# A nanobody against a CsgD family regulator

A glutamate stood out on one helix of this target, and the starting nanobody's CDR2 loop gathered around it with both backbone and side chains. The target was a DNA-binding CsgD family transcriptional regulator from Pseudonocardiaceae, possibly just one domain of it. All the structures and binding effects described here were predicted by computer, and none was measured at the bench.

Target sequence: MTDTYVVLAKRWKRGWELHVEGVGVTQANTLSKAEAVAREYIAFALDLEDENSFEVDVVPQLDAKLAEQVRSARADVRDAERRQREAAAKQREVAKKLGTSGLSGREIAAVLGLTPQRVSQLIGGSARK

Starting nanobody: QVQLVESGGSLVQPGGSLRLSCAASGRTSSIYIIGWFRQAPGKEREFVAAILWRSGITNYADSAKGRFTLSRDNTKNTVYLQMNSLKPDDTAVYYCAALTGYGYYDDPSSYNYWGQGTQVTVSS

Numbering runs sequentially along each chain, with no antibody scheme applied. The glutamate was the target's E40, on a helical face with V37, Y41 and F44. Alongside lay a strand, V25 to A28, and a loop carrying W12, K13 and R14. At each step a script made one or more swaps in the template, meaning the best design so far.

## Along the target's strand

The first step combined N59→Y in CDR2 with Y102→G, G103→S and Y104→P in CDR3. The binder's N59 had hydrogen-bonded to the target's N29, Y102 had grazed Y41, and G103 had no lasting contact. Its Y104 had rested on the target's W12 and Q27 and hydrogen-bonded to E17. Taken as a whole, the variant was predicted to bind more tightly, and it became the template.

The new Y59 lay along the target's Q27, A28 and N29, hydrogen-bonding to the backbone of Q27. S103 bonded to Q27 and the backbone of V25, while G102 and P104 touched little. Nearby, the binder's Y105 gained the target's W12 and R14, and CDR2 let go of K33 and A36. A closer fit to the strand probably helped, but no single swap could take the credit.

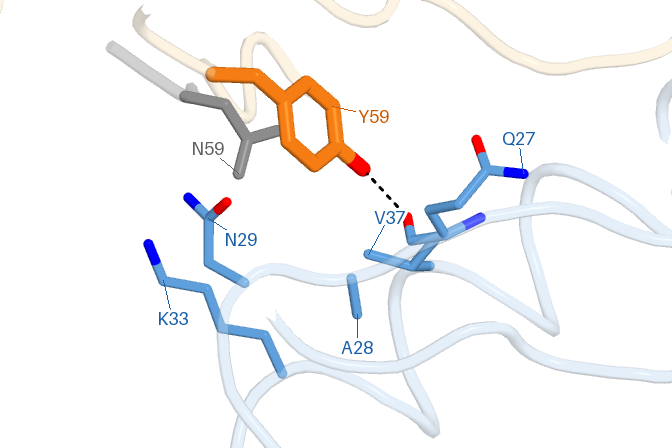
N59→Y beside the target's Q27, A28 and N29, with the old side chain gray, the new one orange and target residues blue. Dashes in these pictures mark polar contacts in a single prediction; the text follows the consensus of the predictions, so the two can differ.

## The aromatic contacts

Next came Y32→H in CDR1, where the tyrosine had hydrogen-bonded to the target's T26 and leaned against Y41 and F44. Bearing this swap, the binder was predicted to bind far less strongly. No reliable pose emerged, so there were no new contacts to inspect. I suspect the shorter, more polar histidine could not both reach T26 and cover the two aromatic rings.

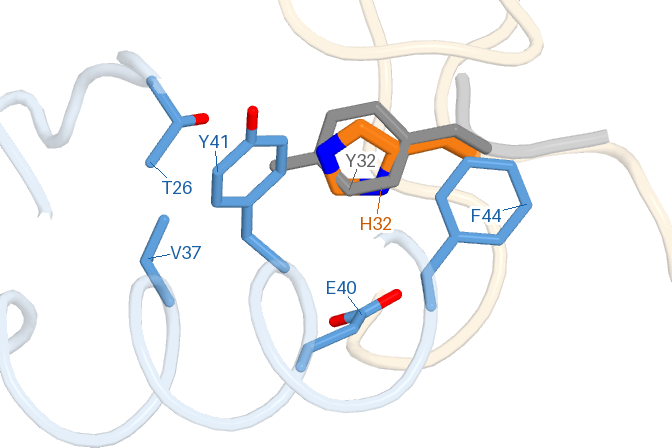
Y32→H with the target's T26, Y41 and F44.

Y105→W changed the CDR3 tyrosine that sat against the target's W12, R14 and Q27. The takeaway here was that predicted binding deteriorated sharply, and the complex could not be modelled with confidence. Tryptophan kept the aromatic character, but its wider double ring may have been too much for the space among those side chains.

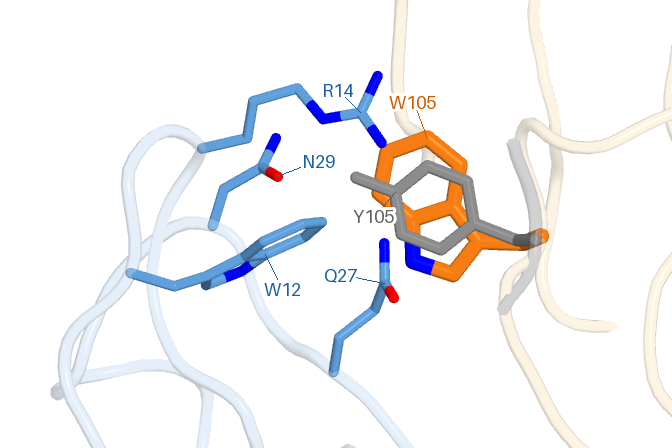
Y105→W among the target's W12, R14, Q27 and N29.

The following step brought L52→Y, Y59→I, S103→Y and P104→Y together. The binder's L52 had packed against the target's V37 and E40, Y59 and S103 had hydrogen-bonded to the strand, and P104 had brushed Q27. I'd call this set a heavy loser for predicted binding. It gave no trustworthy pose. Adding three large rings while removing the one on the strand could have spoiled the fit in several ways, and the blame could not be divided.

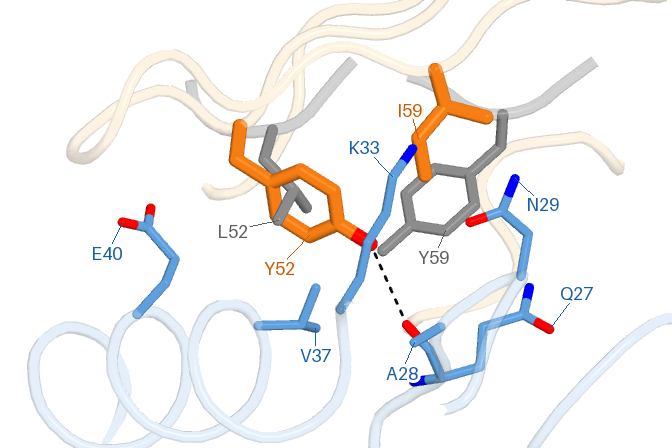
Y59→I and L52→Y near the target's Q27, A28, N29, V37 and E40.

## CDR2 and the glutamate

S55→R replaced a binder serine that hydrogen-bonded to the target's E40 through both backbone and side chain. Under this swap, predicted affinity went down steeply, with no convincing pose. Arginine is a natural partner for glutamate, but it needs room. The serine probably worked at such close range that a long side chain could not stand in for it.

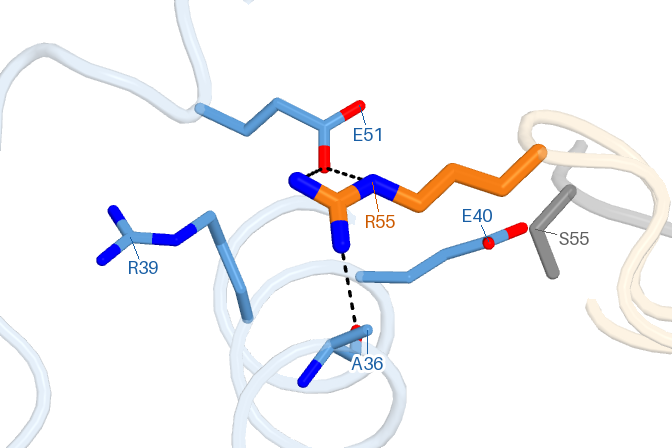
S55→R with the target's A36, R39, E40 and E51.

W53→N altered the same loop, at a tryptophan that by then only skimmed the target's E40. Taken alone, the swap gave a variant expected to bind more tightly, and it was carried forward. The asparagine skimmed E40 too, so the contacts did not explain the gain. Perhaps a small polar residue suited the turn better than a large ring with little to lie against.

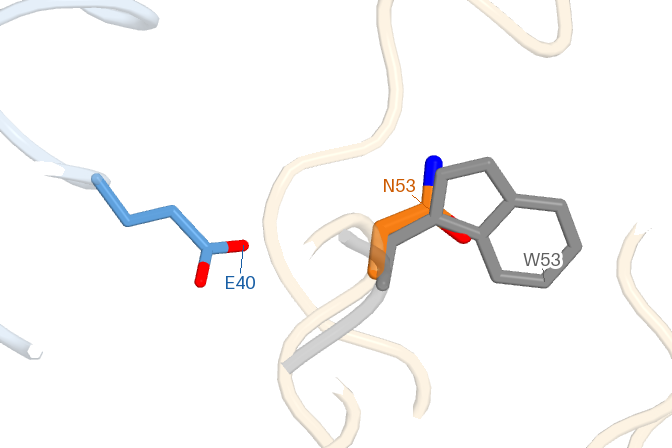
W53→N beside the target's E40.

## The rim of the site and the CDR3 turn

T100→G removed a CDR3 side chain that made only glancing contact with the target's F44. Bearing it, the binder had about the same predicted strength, and the template kept its threonine. The glycine stayed at the fringe of F44, and the binder's S103 lost its bond to the backbone of V25. Neither that bond nor the threonine side chain seemed essential.

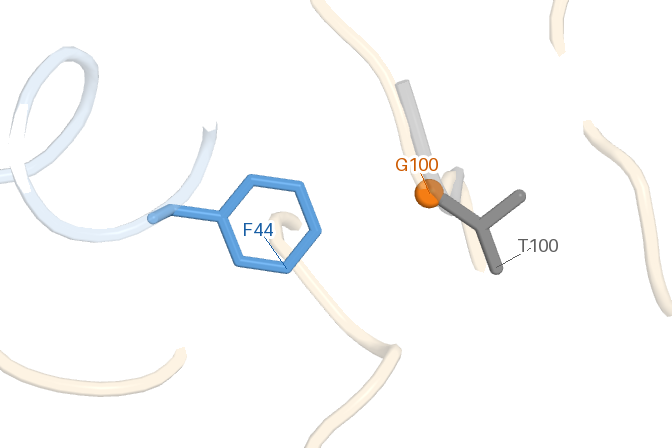
T100→G near the target's F44.

P104→L replaced a proline that, in this template, rested on the target's W12. The upshot was that computed binding deteriorated. Leucine only brushed Q27, and although the binder's S103 picked up T26 and Y41, it lost its bond to Q27. Its Y105 also came off the target's W12, and Y59 off A28. Proline restricts the backbone, so it may have been holding its neighbours in position.

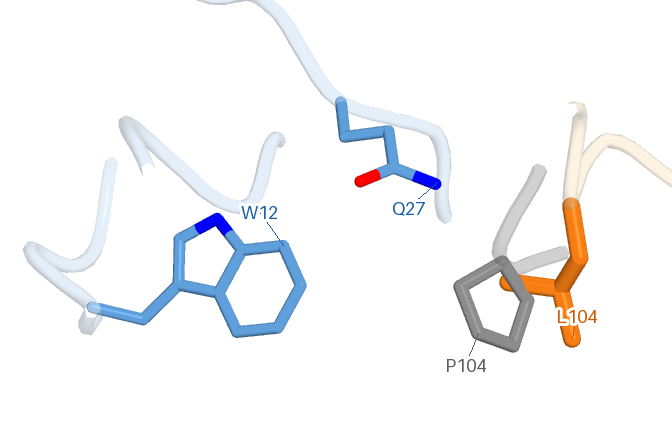
P104→L with the target's W12 and Q27.

I31→L, in CDR1, changed another residue that only just reached the target's F44. On the prediction, I'd call it a big loser for binding. Leucine touched F44 just as lightly, and the only other change was the binder's S103 settling against Q27, so the contacts offered no explanation. Isoleucine branches closer to the backbone and might have helped set up the adjacent Y32, but that was a guess.

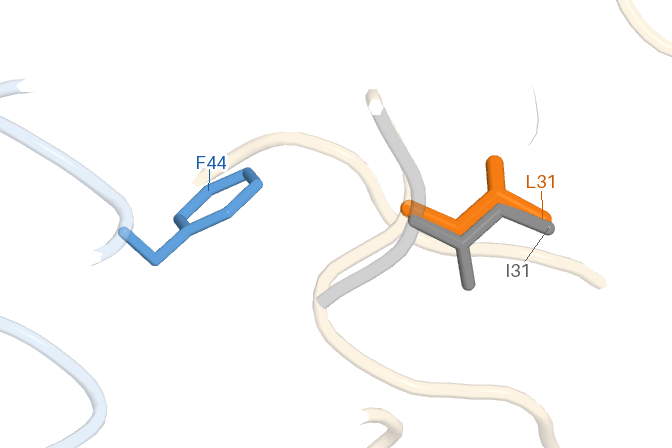
I31→L near the target's F44.

G102→Y restored the starting residue where the binder's glycine had been grazing the target's V25. Under this swap, modelled affinity fell a long way. The ring did pack against V25 and Y41, but the binder's S103 lost its bond to V25, Y105 left R14, and D106 left W12. The added bulk probably displaced the rest of the loop. In this template, at least, glycine was much preferred.

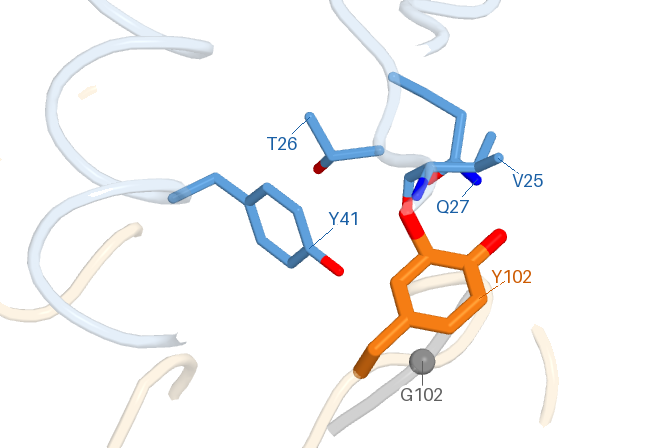
G102→Y with the target's V25, T26, Q27 and Y41.

S103→W exchanged the binder serine that hydrogen-bonded to the target's Q27 and the backbone of V25. Taken alone, the variant was predicted to bind less tightly than the template. Tryptophan lay against the target's W12, E17 and V25, and a few contacts appeared elsewhere, including a bond from the binder's Y105 to N29. However, the serine's bonds were gone, Y59 no longer packed on Q27, and Y105 had left both W12 and R14. Again a large ring seemed to have gained its own contacts at the expense of Y105.

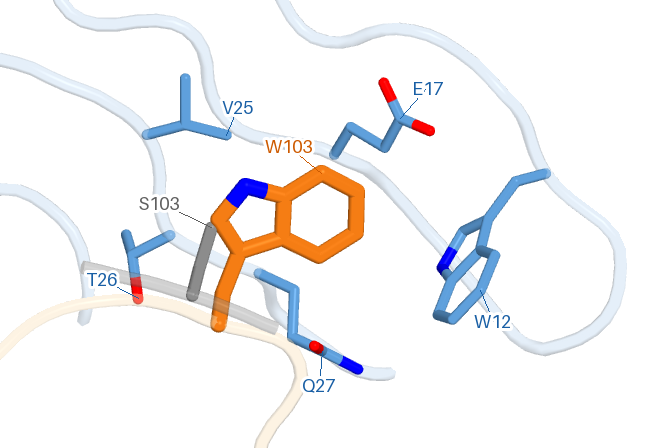
S103→W among the target's W12, E17, V25, T26 and Q27.

S29→H went back to CDR1, where the binder's serine had a faint contact with the target's F44. Bearing the histidine, the binder was expected to bind with essentially unchanged strength, and the swap was not kept. The new side chain made no persistent contact, probably because the position lay at the very edge of the site.

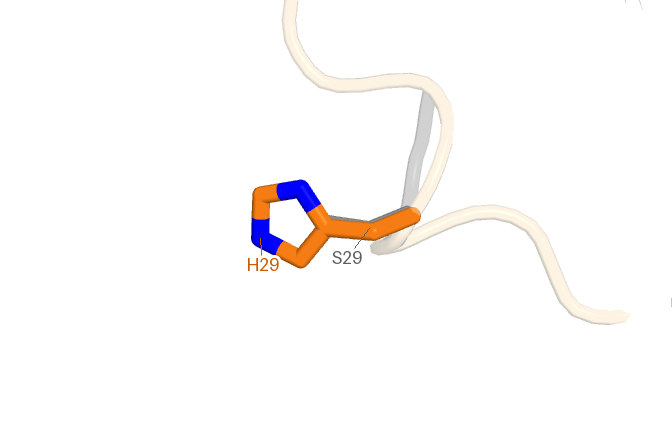
S29→H, with no target residue close enough to be drawn.

## The basic loop and the helical face

D106→N took the charge off a CDR3 aspartate that formed salt bridges with the target's K13 and R14 and packed against W12 and R14. The takeaway was that predicted binding deteriorated badly. Asparagine held no steady contact, and the binder's Y59, S103 and Y105 lost their hold on A28, Q27 and W12 respectively. A new salt bridge from the binder's D62 to R14 did not compensate. Since aspartate and asparagine are nearly the same shape, the negative charge was very likely what mattered.

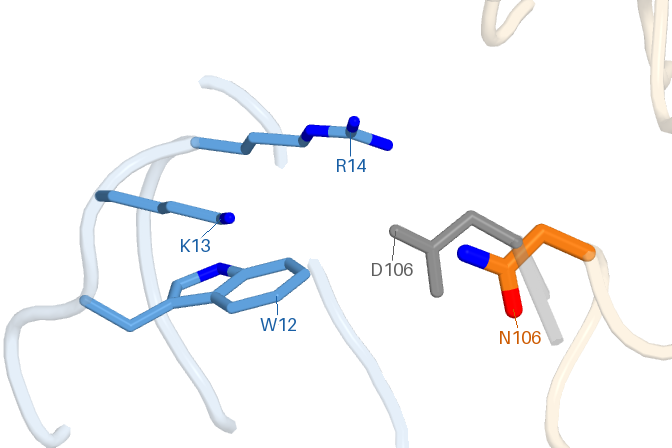
D106→N beside the target's W12, K13 and R14.

S55→N revisited the binder serine hydrogen-bonded to the target's E40. I'd call this a severe loss for predicted binding, and no dependable pose was found. Asparagine can donate hydrogen bonds and is much shorter than arginine, yet it fared similarly. Both results suggested that the position needed serine's small size and the exact placement of its hydroxyl.

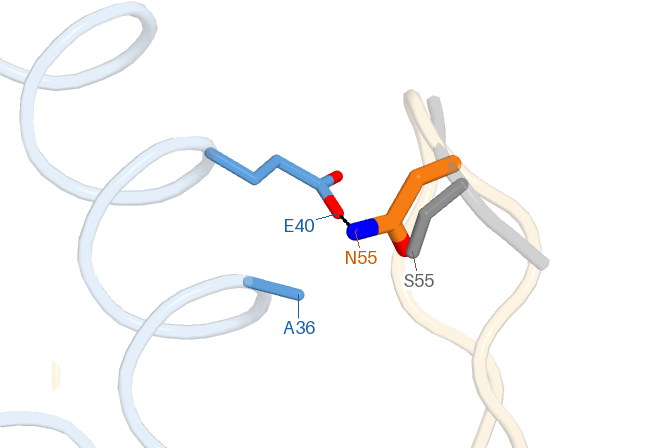
S55→N with the target's A36 and E40.

G101→D added a side chain to CDR3 where the glycine had only grazed the target's F44. Under this swap, predicted affinity went up, and the variant became the template. The aspartate also only grazed F44 and formed no salt bridge with the target. Instead, the backbone of the binder's G102 gained a hydrogen bond to Q27, while S103 lost its bonds to the strand and Y59 stopped packing on Q27. Replacing a flexible glycine may have settled the loop in a better shape, though the contacts alone did not explain the gain.

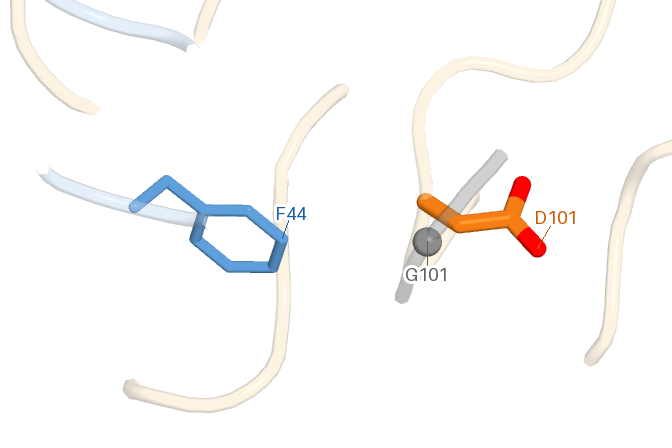
G101→D near the target's F44.

## What the target wants

The best design carried W53→N, N59→Y, G101→D, Y102→G, G103→S and Y104→P. It was predicted to bind far better than the starting nanobody, with a confidently modelled interface.

Final nanobody: QVQLVESGGSLVQPGGSLRLSCAASGRTSSIYIIGWFRQAPGKEREFVAAILNRSGITYYADSAKGRFTLSRDNTKNTVYLQMNSLKPDDTAVYYCAALTDGSPYDDPSSYNYWGQGTQVTVSS

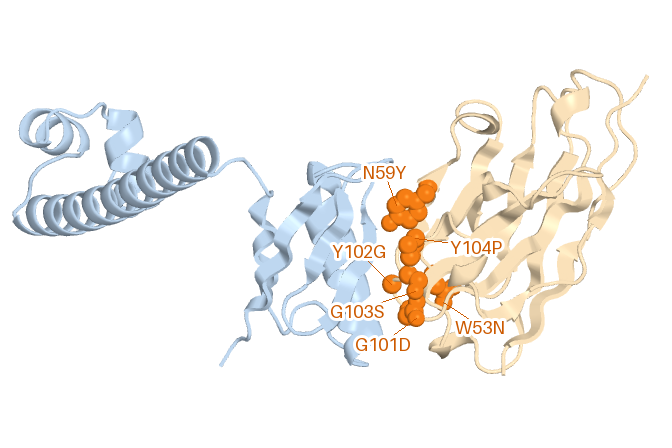
The whole final complex, with the target pale blue, the binder pale orange and the side chains that differ from the start as orange spheres.

On the helical face, the predictions favored the binder's Y32 against the target's T26, Y41 and F44, with isoleucine kept at 31. At the target's E40 they favored serine at 55, and asparagine over tryptophan at 53. The binder's L52 and I57 covered V37, and its R54 held E40 while forming a salt bridge with E51, though none of these was tested alone.

Along the strand, the favored design offered Y59 and the backbone of G102 as partners for the target's Q27, with aspartate at 101, a small residue at 103 and proline at 104. At the basic loop, the predictions favored tyrosine at 105 against the target's W12 and R14, and a negative charge at 106 for K13 and R14. The binder's framework F47 also rested on R14.

Binder positions 29 and 100 tolerated the swaps tried. The predictions argued against larger side chains at 55 and 102 to 105, even when they made new contacts, and against assuming that a conservative swap at 31, 32 or 106 would be harmless.